Researcher: A tyrosine stands out from a helix of the target, a DUF6714 family protein from Burkholderia multivorans, at a site with many acidic side chains. The binder is a 68-residue minibinder.

The target sequence is: MKIDFSVFDNHFFPSGEPIGYGGGIEPRDVEDFFRRRRRFDVTLGDLNNVYEHDPSACLEFMLPRAFAFFLPAFMQISILDYEEADVISDTVVYRLCDMAKGRADDNLSAVLSSYTHEQLEVIPNFFGNEQNRMETLQSRFGF

The starting binder is: MKRAEKILEYAKKKLASLKKLTKEGNSDPEEINRTIKVILYLLEAILNYSGDFKSEVEKILKEIIKII

Computed backbone of the complex, before any changes:
Amino acid sequence: MKIDFSVFDNHFFPSGEPIGYGGGIEPRDVEDFFRRRRRFDVTLGDLNNVYEHDPSACLEFMLPRAFAFFLPAFMQISILDYEEADVISDTVVYRLCDMAKGRADDNLSAVLSSYTHEQLEVIPNFFGNEQNRMETLQSRFGF
Amino acid sequence: MKRAEKILEYAKKKLASLKKLTKEGNSDPEEINRTIKVILYLLEAILNYSGDFKSEVEKILKEIIKII
Repeated sequence: MKIDFSVFDNHFFPSGEPIGYGGGIEPRDVEDFFRRRRRFDVTLGDLNNVYEHDPSACLEFMLPRAFAFFLPAFMQISILDYEEADVISDTVVYRLCDMAKGRADDNLSAVLSSYTHEQLEVIPNFFGNEQNRMETLQSRFGF
Repeated sequence: MKRAEKILEYAKKKLASLKKLTKEGNSDPEEINRTIKVILYLLEAILNYSGDFKSEVEKILKEIIKII
């Protein structure tokens, strides 16, 4: 399945708004890492080799507006580099599910309220791609 | 099977981070909460790949409950 990420432009997150959630060590490192990168300058190589923590946790330590801004980059990594993305792919899926089901502090529709209709369509397409992977595992293990 | 084991190792590393955060008197409560959420996401992923690690998942959950 091909998902059109060109509906998101490649620019820096607004300089006047914080990225990282809270003042702790890991949220500050999220702030420093993502502040210096445009949306799609975020690469798997940099996540694995430059970011000093578990890259699968990055989105969790982001404030909602930053989460929405950088989410497309993580979805793209999950689709294009699935094997090397490792647990990043899994945590993106479960984070989105948690928000959609109302189990997170912020609900998905509120977090993605800034998305255009074309941008919003990336979300169900991403879930469809990930659900095919999950259905394959279910079939193999008899779920 | 390799993937579930790998995710379990990440969960154990993040649990160690949680223990460090909760022992420090100045730790940000939101960082603690978010660290817990990451562990829970990893545990859910483990169970979707294999039921073989159910005992290990339960052990980690009990350790989180003790920390809270």

Modeller: Every structure and binding effect here is inferred by computation, and none is observed. The starting binder has no reliably predicted position on the target. Mutations are always in the binder, and each mutant is compared with the parent sequence, the best design so far.

Researcher: What does Lys6 to Arg do, in the first helix?

Modeller: The predicted effect is neutral. Neither version docks convincingly, so there are no contacts to compare, and the parent sequence stays.

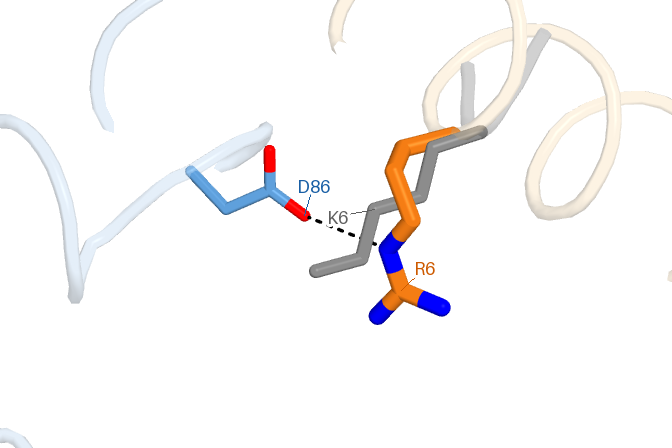
Lys6 to Arg with target Asp86, showing the old side chain in gray, the new in orange and target residues in blue. Here and below, any dashes link polar atoms that lie close in one sampled model; the text follows the consensus of the predictions, so the two can differ.

Researcher: And Tyr10 to Lys, in the same helix?

Modeller: The calculation favors it, and it becomes the parent sequence. A defined pose appears, with Lys10 forming salt bridges to target Asp54 and Asp86 and resting against Val87. A positive charge between two carboxylates plausibly fixes the helix in a way tyrosine cannot.

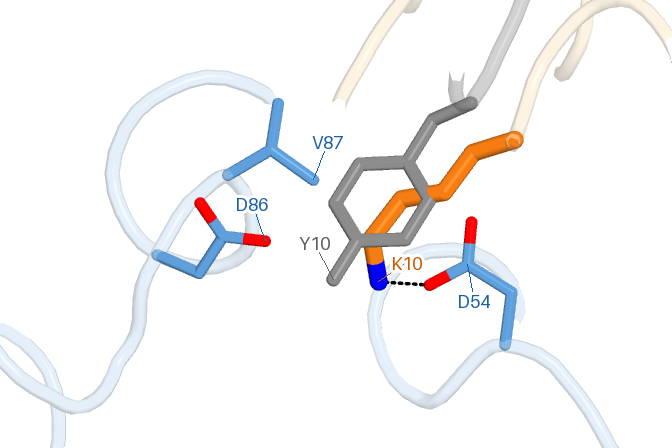
Tyr10 to Lys with target Asp54, Asp86 and Val87.

Researcher: What about Ile7 to Met with Glu31 to Tyr?

Modeller: The predicted effect is strongly negative, and the pose becomes uncertain again. In the parent sequence, Ile7 touches target Val87, while Glu31, in the second helix, hydrogen-bonds to the backbone of target Gly24 and lies against Pro27. Either substitution could be responsible.

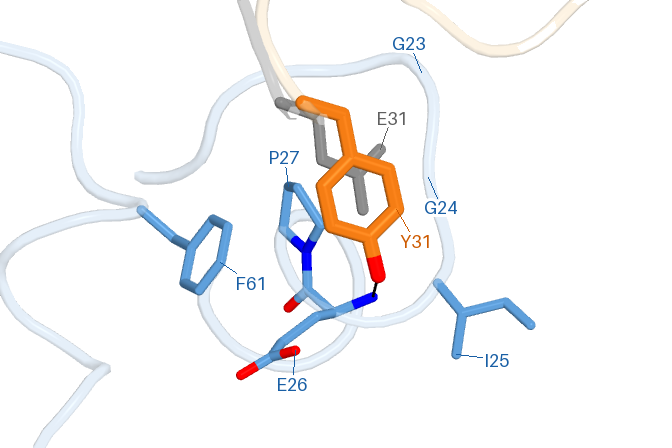
Glu31 to Tyr with target Gly24, Glu26 and Pro27.

Researcher: How does Lys2 to Thr with Leu42 to Phe fare?

Modeller: It is strongly favored by the calculation, and both are carried forward. Position 2, in a loop, has no lasting contact either way. In the second helix, Leu42 meets only target Val87, whereas Phe42 also reaches Ser56 and Thr91. Binder Asn48 and Tyr49 gain hydrogen bonds to target Tyr94 and Tyr82, respectively. The larger ring may fill the space better, though it is not tested alone.

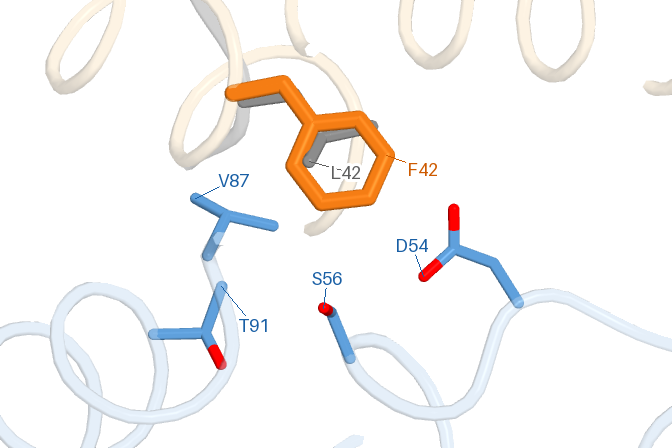
Leu42 to Phe with target Ser56, Val87 and Thr91.

Researcher: Suppose Lys10 goes to Val and Glu30 to Tyr.

Modeller: The predicted effect is large and negative. Val10 retains contact with target Val87 but gives up the salt bridges to Asp54 and Asp86. Tyr30 stays against target Tyr21, adds Pro27 and removes a negative charge near Asp105. The lost bridges seem the likelier cause, but the mutations come together.

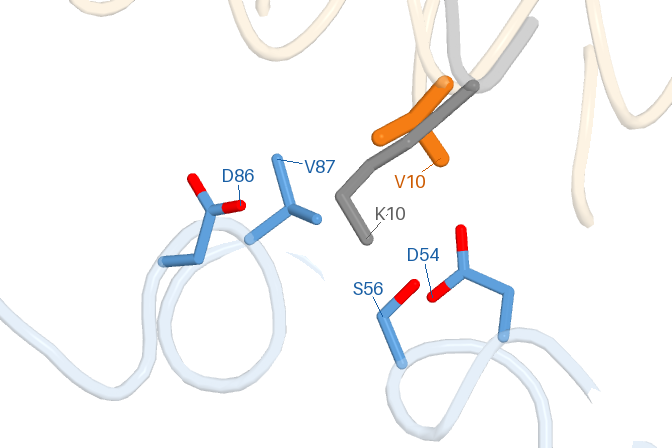
Lys10 to Val with target Asp54, Asp86 and Val87.

Researcher: What happens with Glu44 to Pro?

Modeller: The calculation strongly disfavors it. Glu44 lies against target Tyr94, which proline only grazes, and binder Asn48 loses its hydrogen bond to that tyrosine. Proline lacks a backbone NH and probably distorts the second helix.

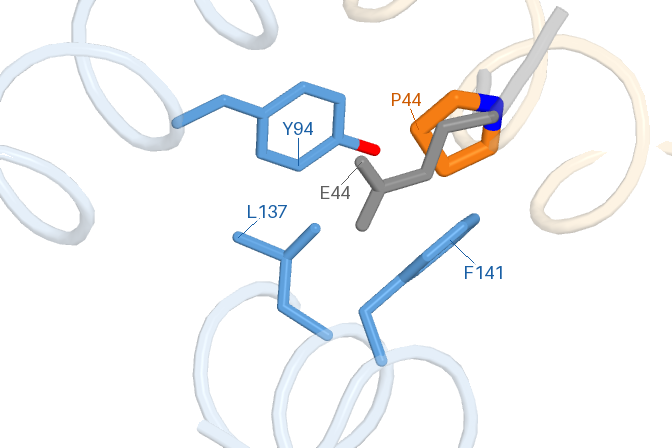
Glu44 to Pro with target Tyr94.

Researcher: And Arg34 to Tyr with Tyr49 to Val, both in the second helix?

Modeller: This mutant is also heavily disfavored. Tyr34 preserves arginine's hydrogen bond to target Tyr21 but loses the salt bridge to Glu60. Val49 cannot make tyrosine's hydrogen bonds to target Tyr82 and Asp90. Both ends of the helix lose polar contacts, so the cost cannot be assigned to one.

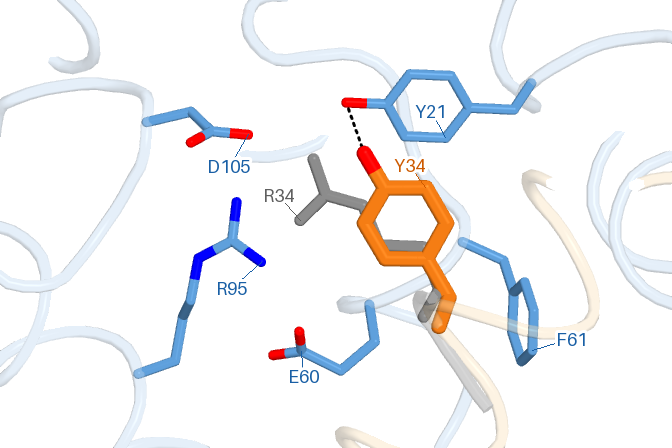
Arg34 to Tyr with target Tyr21, Glu60 and Phe61.

Researcher: What of Arg34 to Gly with Tyr41 to Asp?

Modeller: The predicted effect is sharply negative. Gly34 hardly reaches target Glu60 and Phe61, which arginine covers, and glycine tends to loosen helices. Tyr41 spreads across target Thr91, Tyr94 and Arg95 and hydrogen-bonds to Asp98. Aspartate retains only the Tyr94 contact and brings negative charge near Glu60 and Asp98. Both mutations may contribute.

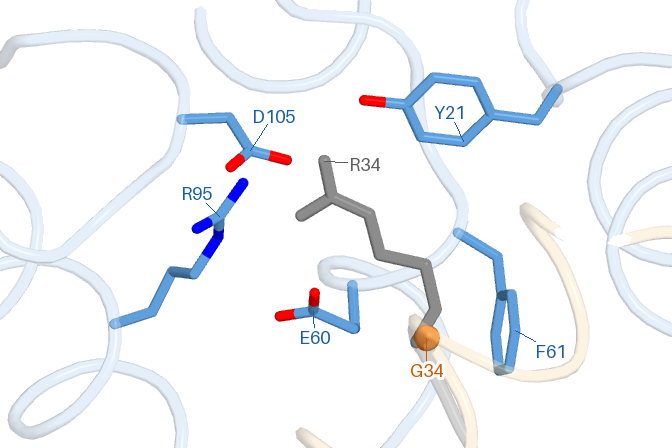
Arg34 to Gly with target Tyr21, Glu60 and Phe61.

Researcher: How about Glu31 to Met alone?

Modeller: It is strongly disfavored by the calculation. Glu31 now hydrogen-bonds to the backbone of target Ile25 and Glu26, while methionine merely leans on Pro27 and Phe61. Those backbone bonds appear to outweigh any repulsion from the Glu26 side chain.

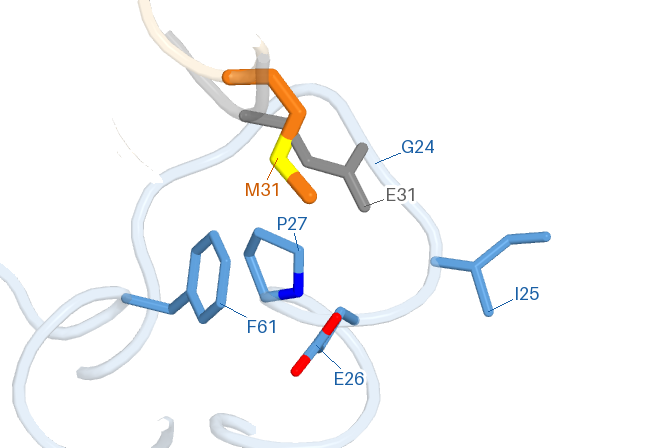
Glu31 to Met with target Ile25, Glu26, Pro27 and Phe61.

Researcher: And Glu44 to Val with Leu47 to Ile?

Modeller: A large negative effect is predicted, which the contacts do not explain. Valine still meets target Tyr94, and position 47 loses only a glancing touch on target Phe141. Two beta-branched side chains might suit the helix poorly.

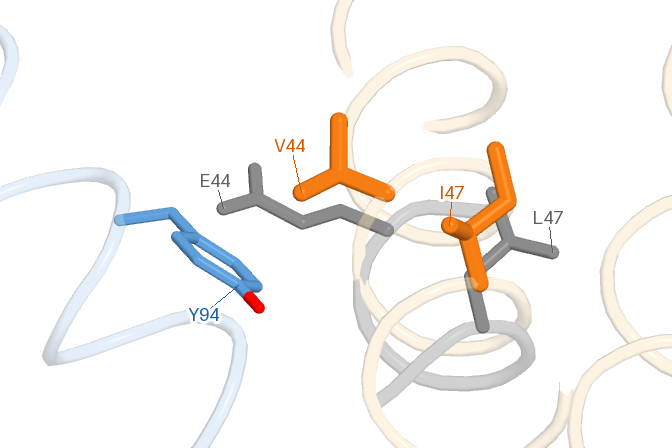
Glu44 to Val and Leu47 to Ile with target Tyr94.

Researcher: What if Lys6 to Arg returns, with Lys37 to Arg?

Modeller: The predicted effect is positive, and the pair enters the parent sequence. Lys6 has no regular partner, but Arg6 forms a salt bridge with target Asp86. Arg37, in the second helix, gains one with target Glu60 as binder Arg34 loses its own. Like the lysine, it sits near the positive charge of target Arg95.

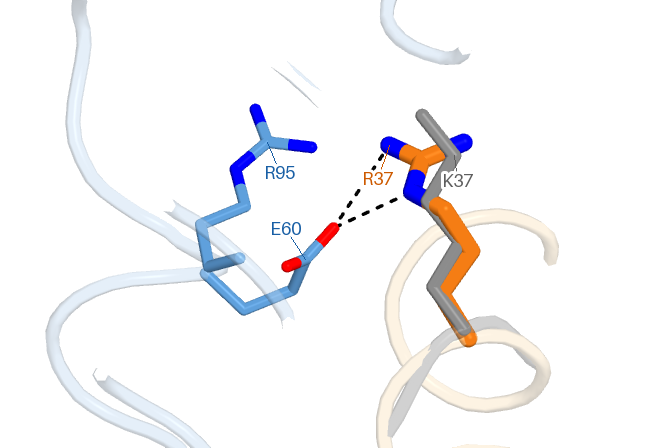
Lys37 to Arg with target Glu60 and Arg95.

Researcher: Then what does changing Arg37 back to Lys do?

Modeller: The calculation is indifferent, so Arg37 stays. Lysine still touches target Glu60, without the salt bridge. This points to Arg6 as the main source of the preceding gain, presumably useful only once the binder has a settled pose.

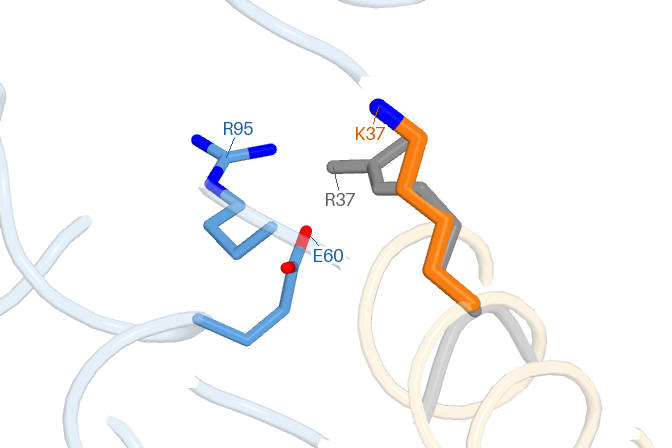
Arg37 to Lys with target Glu60 and Arg95.

Researcher: Does Glu44 to Arg change anything?

Modeller: The predicted effect is about nil, and it is not kept. Arginine maintains the contact with target Tyr94 and adds a salt bridge to Asp98, while binder Tyr41 loses its packing against Asp98. The two may offset each other.

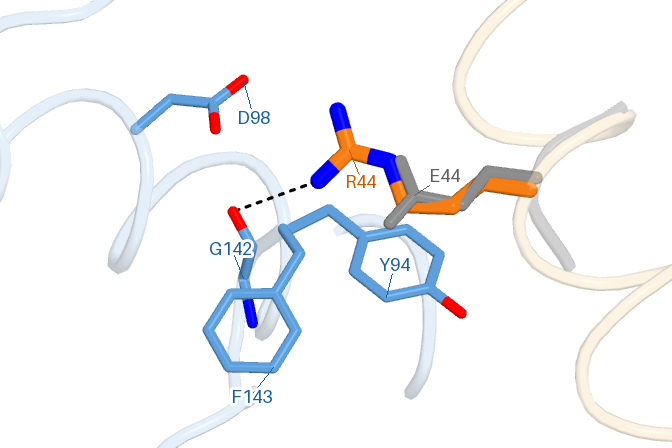
Glu44 to Arg with target Tyr94 and Asp98.

Researcher: And Lys10 to Glu with Glu44 to Gln?

Modeller: The calculation strongly disfavors this mutant, which has no dependable pose. Lys10's bridge to target Asp54 and Glu44's contact with target Tyr94 can no longer be traced. A carboxylate facing target Asp54 and Asp86 is the likely trouble, although the glutamine is not tested separately.

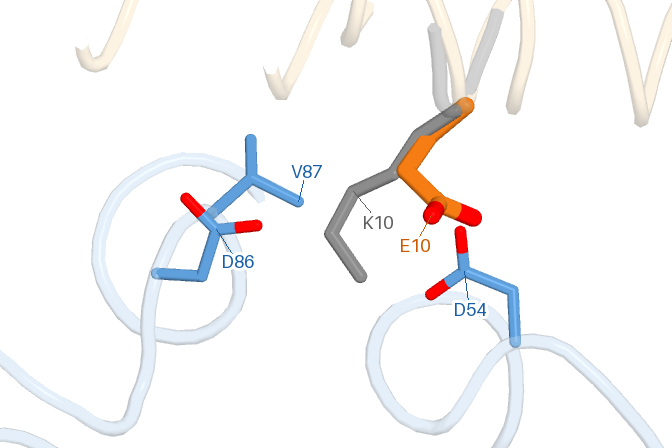
Lys10 to Glu with target Asp54, Asp86 and Val87.

Researcher: What about Glu44 to Lys?

Modeller: It is neither favored nor disfavored, so Glu44 remains. Lysine lies against target Tyr94 just as glutamate and arginine do, suggesting that a long, helix-friendly side chain matters more here than its charge.

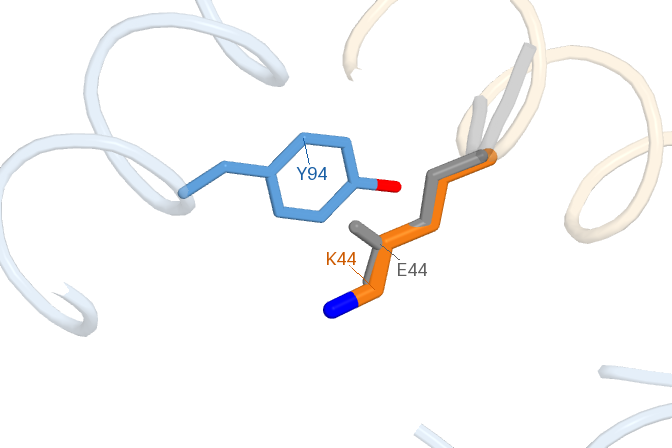
Glu44 to Lys with target Tyr94.

Researcher: How does Asp28 to Asn fare, in the loop between the helices?

Modeller: The predicted effect is negligible, and the parent sequence stands. Aspartate only brushes the target loop from Tyr21 to Gly24. Asparagine hydrogen-bonds to the backbone of target Gly22, with no evident benefit.

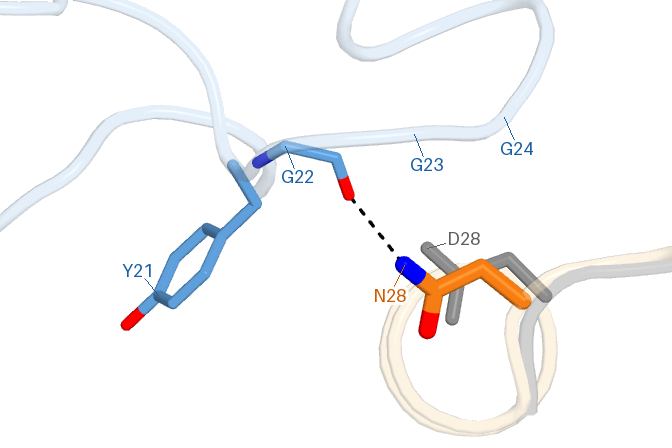
Asp28 to Asn with target Tyr21, Gly22, Gly23 and Gly24.

Researcher: And Ser17 to Phe with Arg34 to Ala?

Modeller: The pair is favored by the calculation and carried forward. Ser17, in the first helix, has no stable contact, whereas phenylalanine reaches target Ile25 and His53. Ala34 gives up target Tyr21 but still meets Glu60 and Phe61, and it removes a positive charge near Arg95. Binder Arg37 now hydrogen-bonds to the Glu60 backbone. Added nonpolar contact and reduced repulsion could both help. Arg34 is evidently dispensable here, so the earlier losses at that position may reflect the replacements chosen or their accompanying mutations.

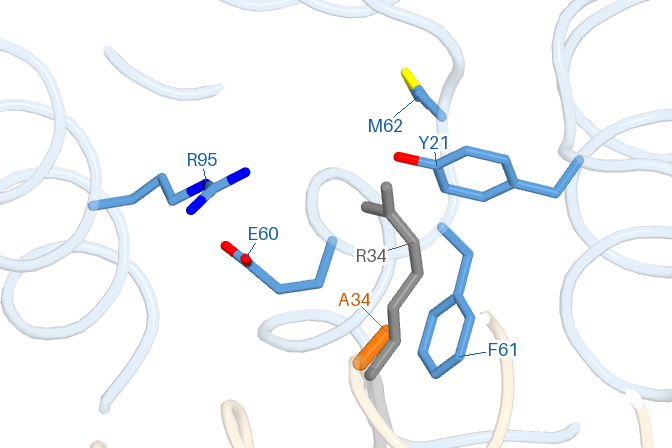
Arg34 to Ala with target Tyr21, Glu60, Phe61 and Arg95.

Researcher: What does Tyr41 to Gln with Glu44 to Asp do?

Modeller: Its predicted effect is negative. Gln41 hydrogen-bonds to target Glu60 but loses tyrosine's contacts with Arg95 and Asp98. Asp44 hydrogen-bonds to target Tyr94 but drops the salt bridge that Glu44 now makes with Arg140. The new bonds apparently do not compensate for the smaller side chains.

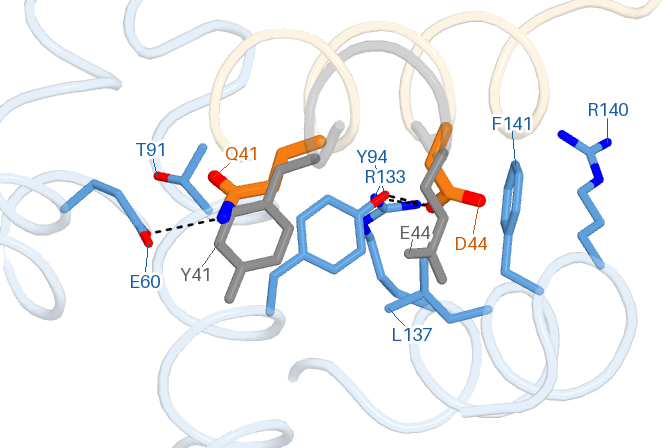
Tyr41 to Gln and Glu44 to Asp with target Glu60, Thr91, Tyr94 and Arg140.

Researcher: And Gly25 to Glu with Ser50 to Asp?

Modeller: The calculation shows no real preference, and neither is kept. Both sit in binder loops and make no persistent target contact before or after.

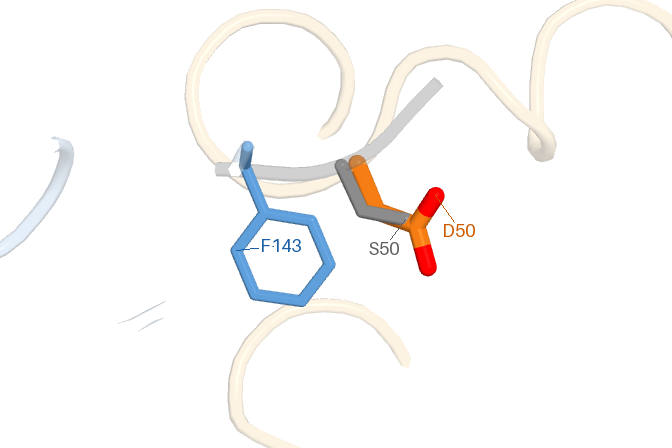
Ser50 to Asp with target Phe143.

Researcher: Which design comes out best overall?

Modeller: The current parent sequence, which carries Lys2 to Thr, Lys6 to Arg, Tyr10 to Lys, Ser17 to Phe, Arg34 to Ala, Lys37 to Arg and Leu42 to Phe. It is strongly favored over the start and has a confidently predicted interface.

Its sequence is: MTRAERILEKAKKKLAFLKKLTKEGNSDPEEINATIRVILYFLEAILNYSGDFKSEVEKILKEIIKII

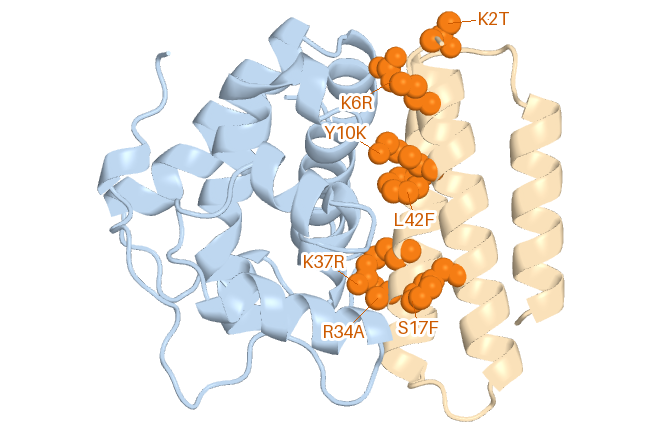
The final complex, with the target pale blue, the binder pale orange and side chains that differ from the start as orange spheres.

Researcher: What does this target want from a binder?

Modeller: On the first helix, the predictions favor positive side chains facing the target's acids, above all Lys10 between Asp54 and Asp86, supported by Arg6 at Asp86. Binder Arg3 and Lys14 also pair with target Glu83 and Glu26. On the second helix, they favor Glu31 for hydrogen bonds to the backbone of target Ile25 and Glu26, a long side chain of either charge at 44 against target Tyr94, and arginine or lysine at 37 beside target Glu60.

The favored designs also place binder rings on the target: Phe42 on Val87 and Thr91, Tyr41 along Thr91 to Asp98, Tyr49 at Asp90, and Phe17 on Ile25 and His53, with a small alanine at 34. These rest on paired mutations, so their individual worth is less certain. The predictions argue against proline at 44 and methionine at 31 and, more tentatively, against losing the positive charge at 10 or shrinking the tyrosines at 41 and 49.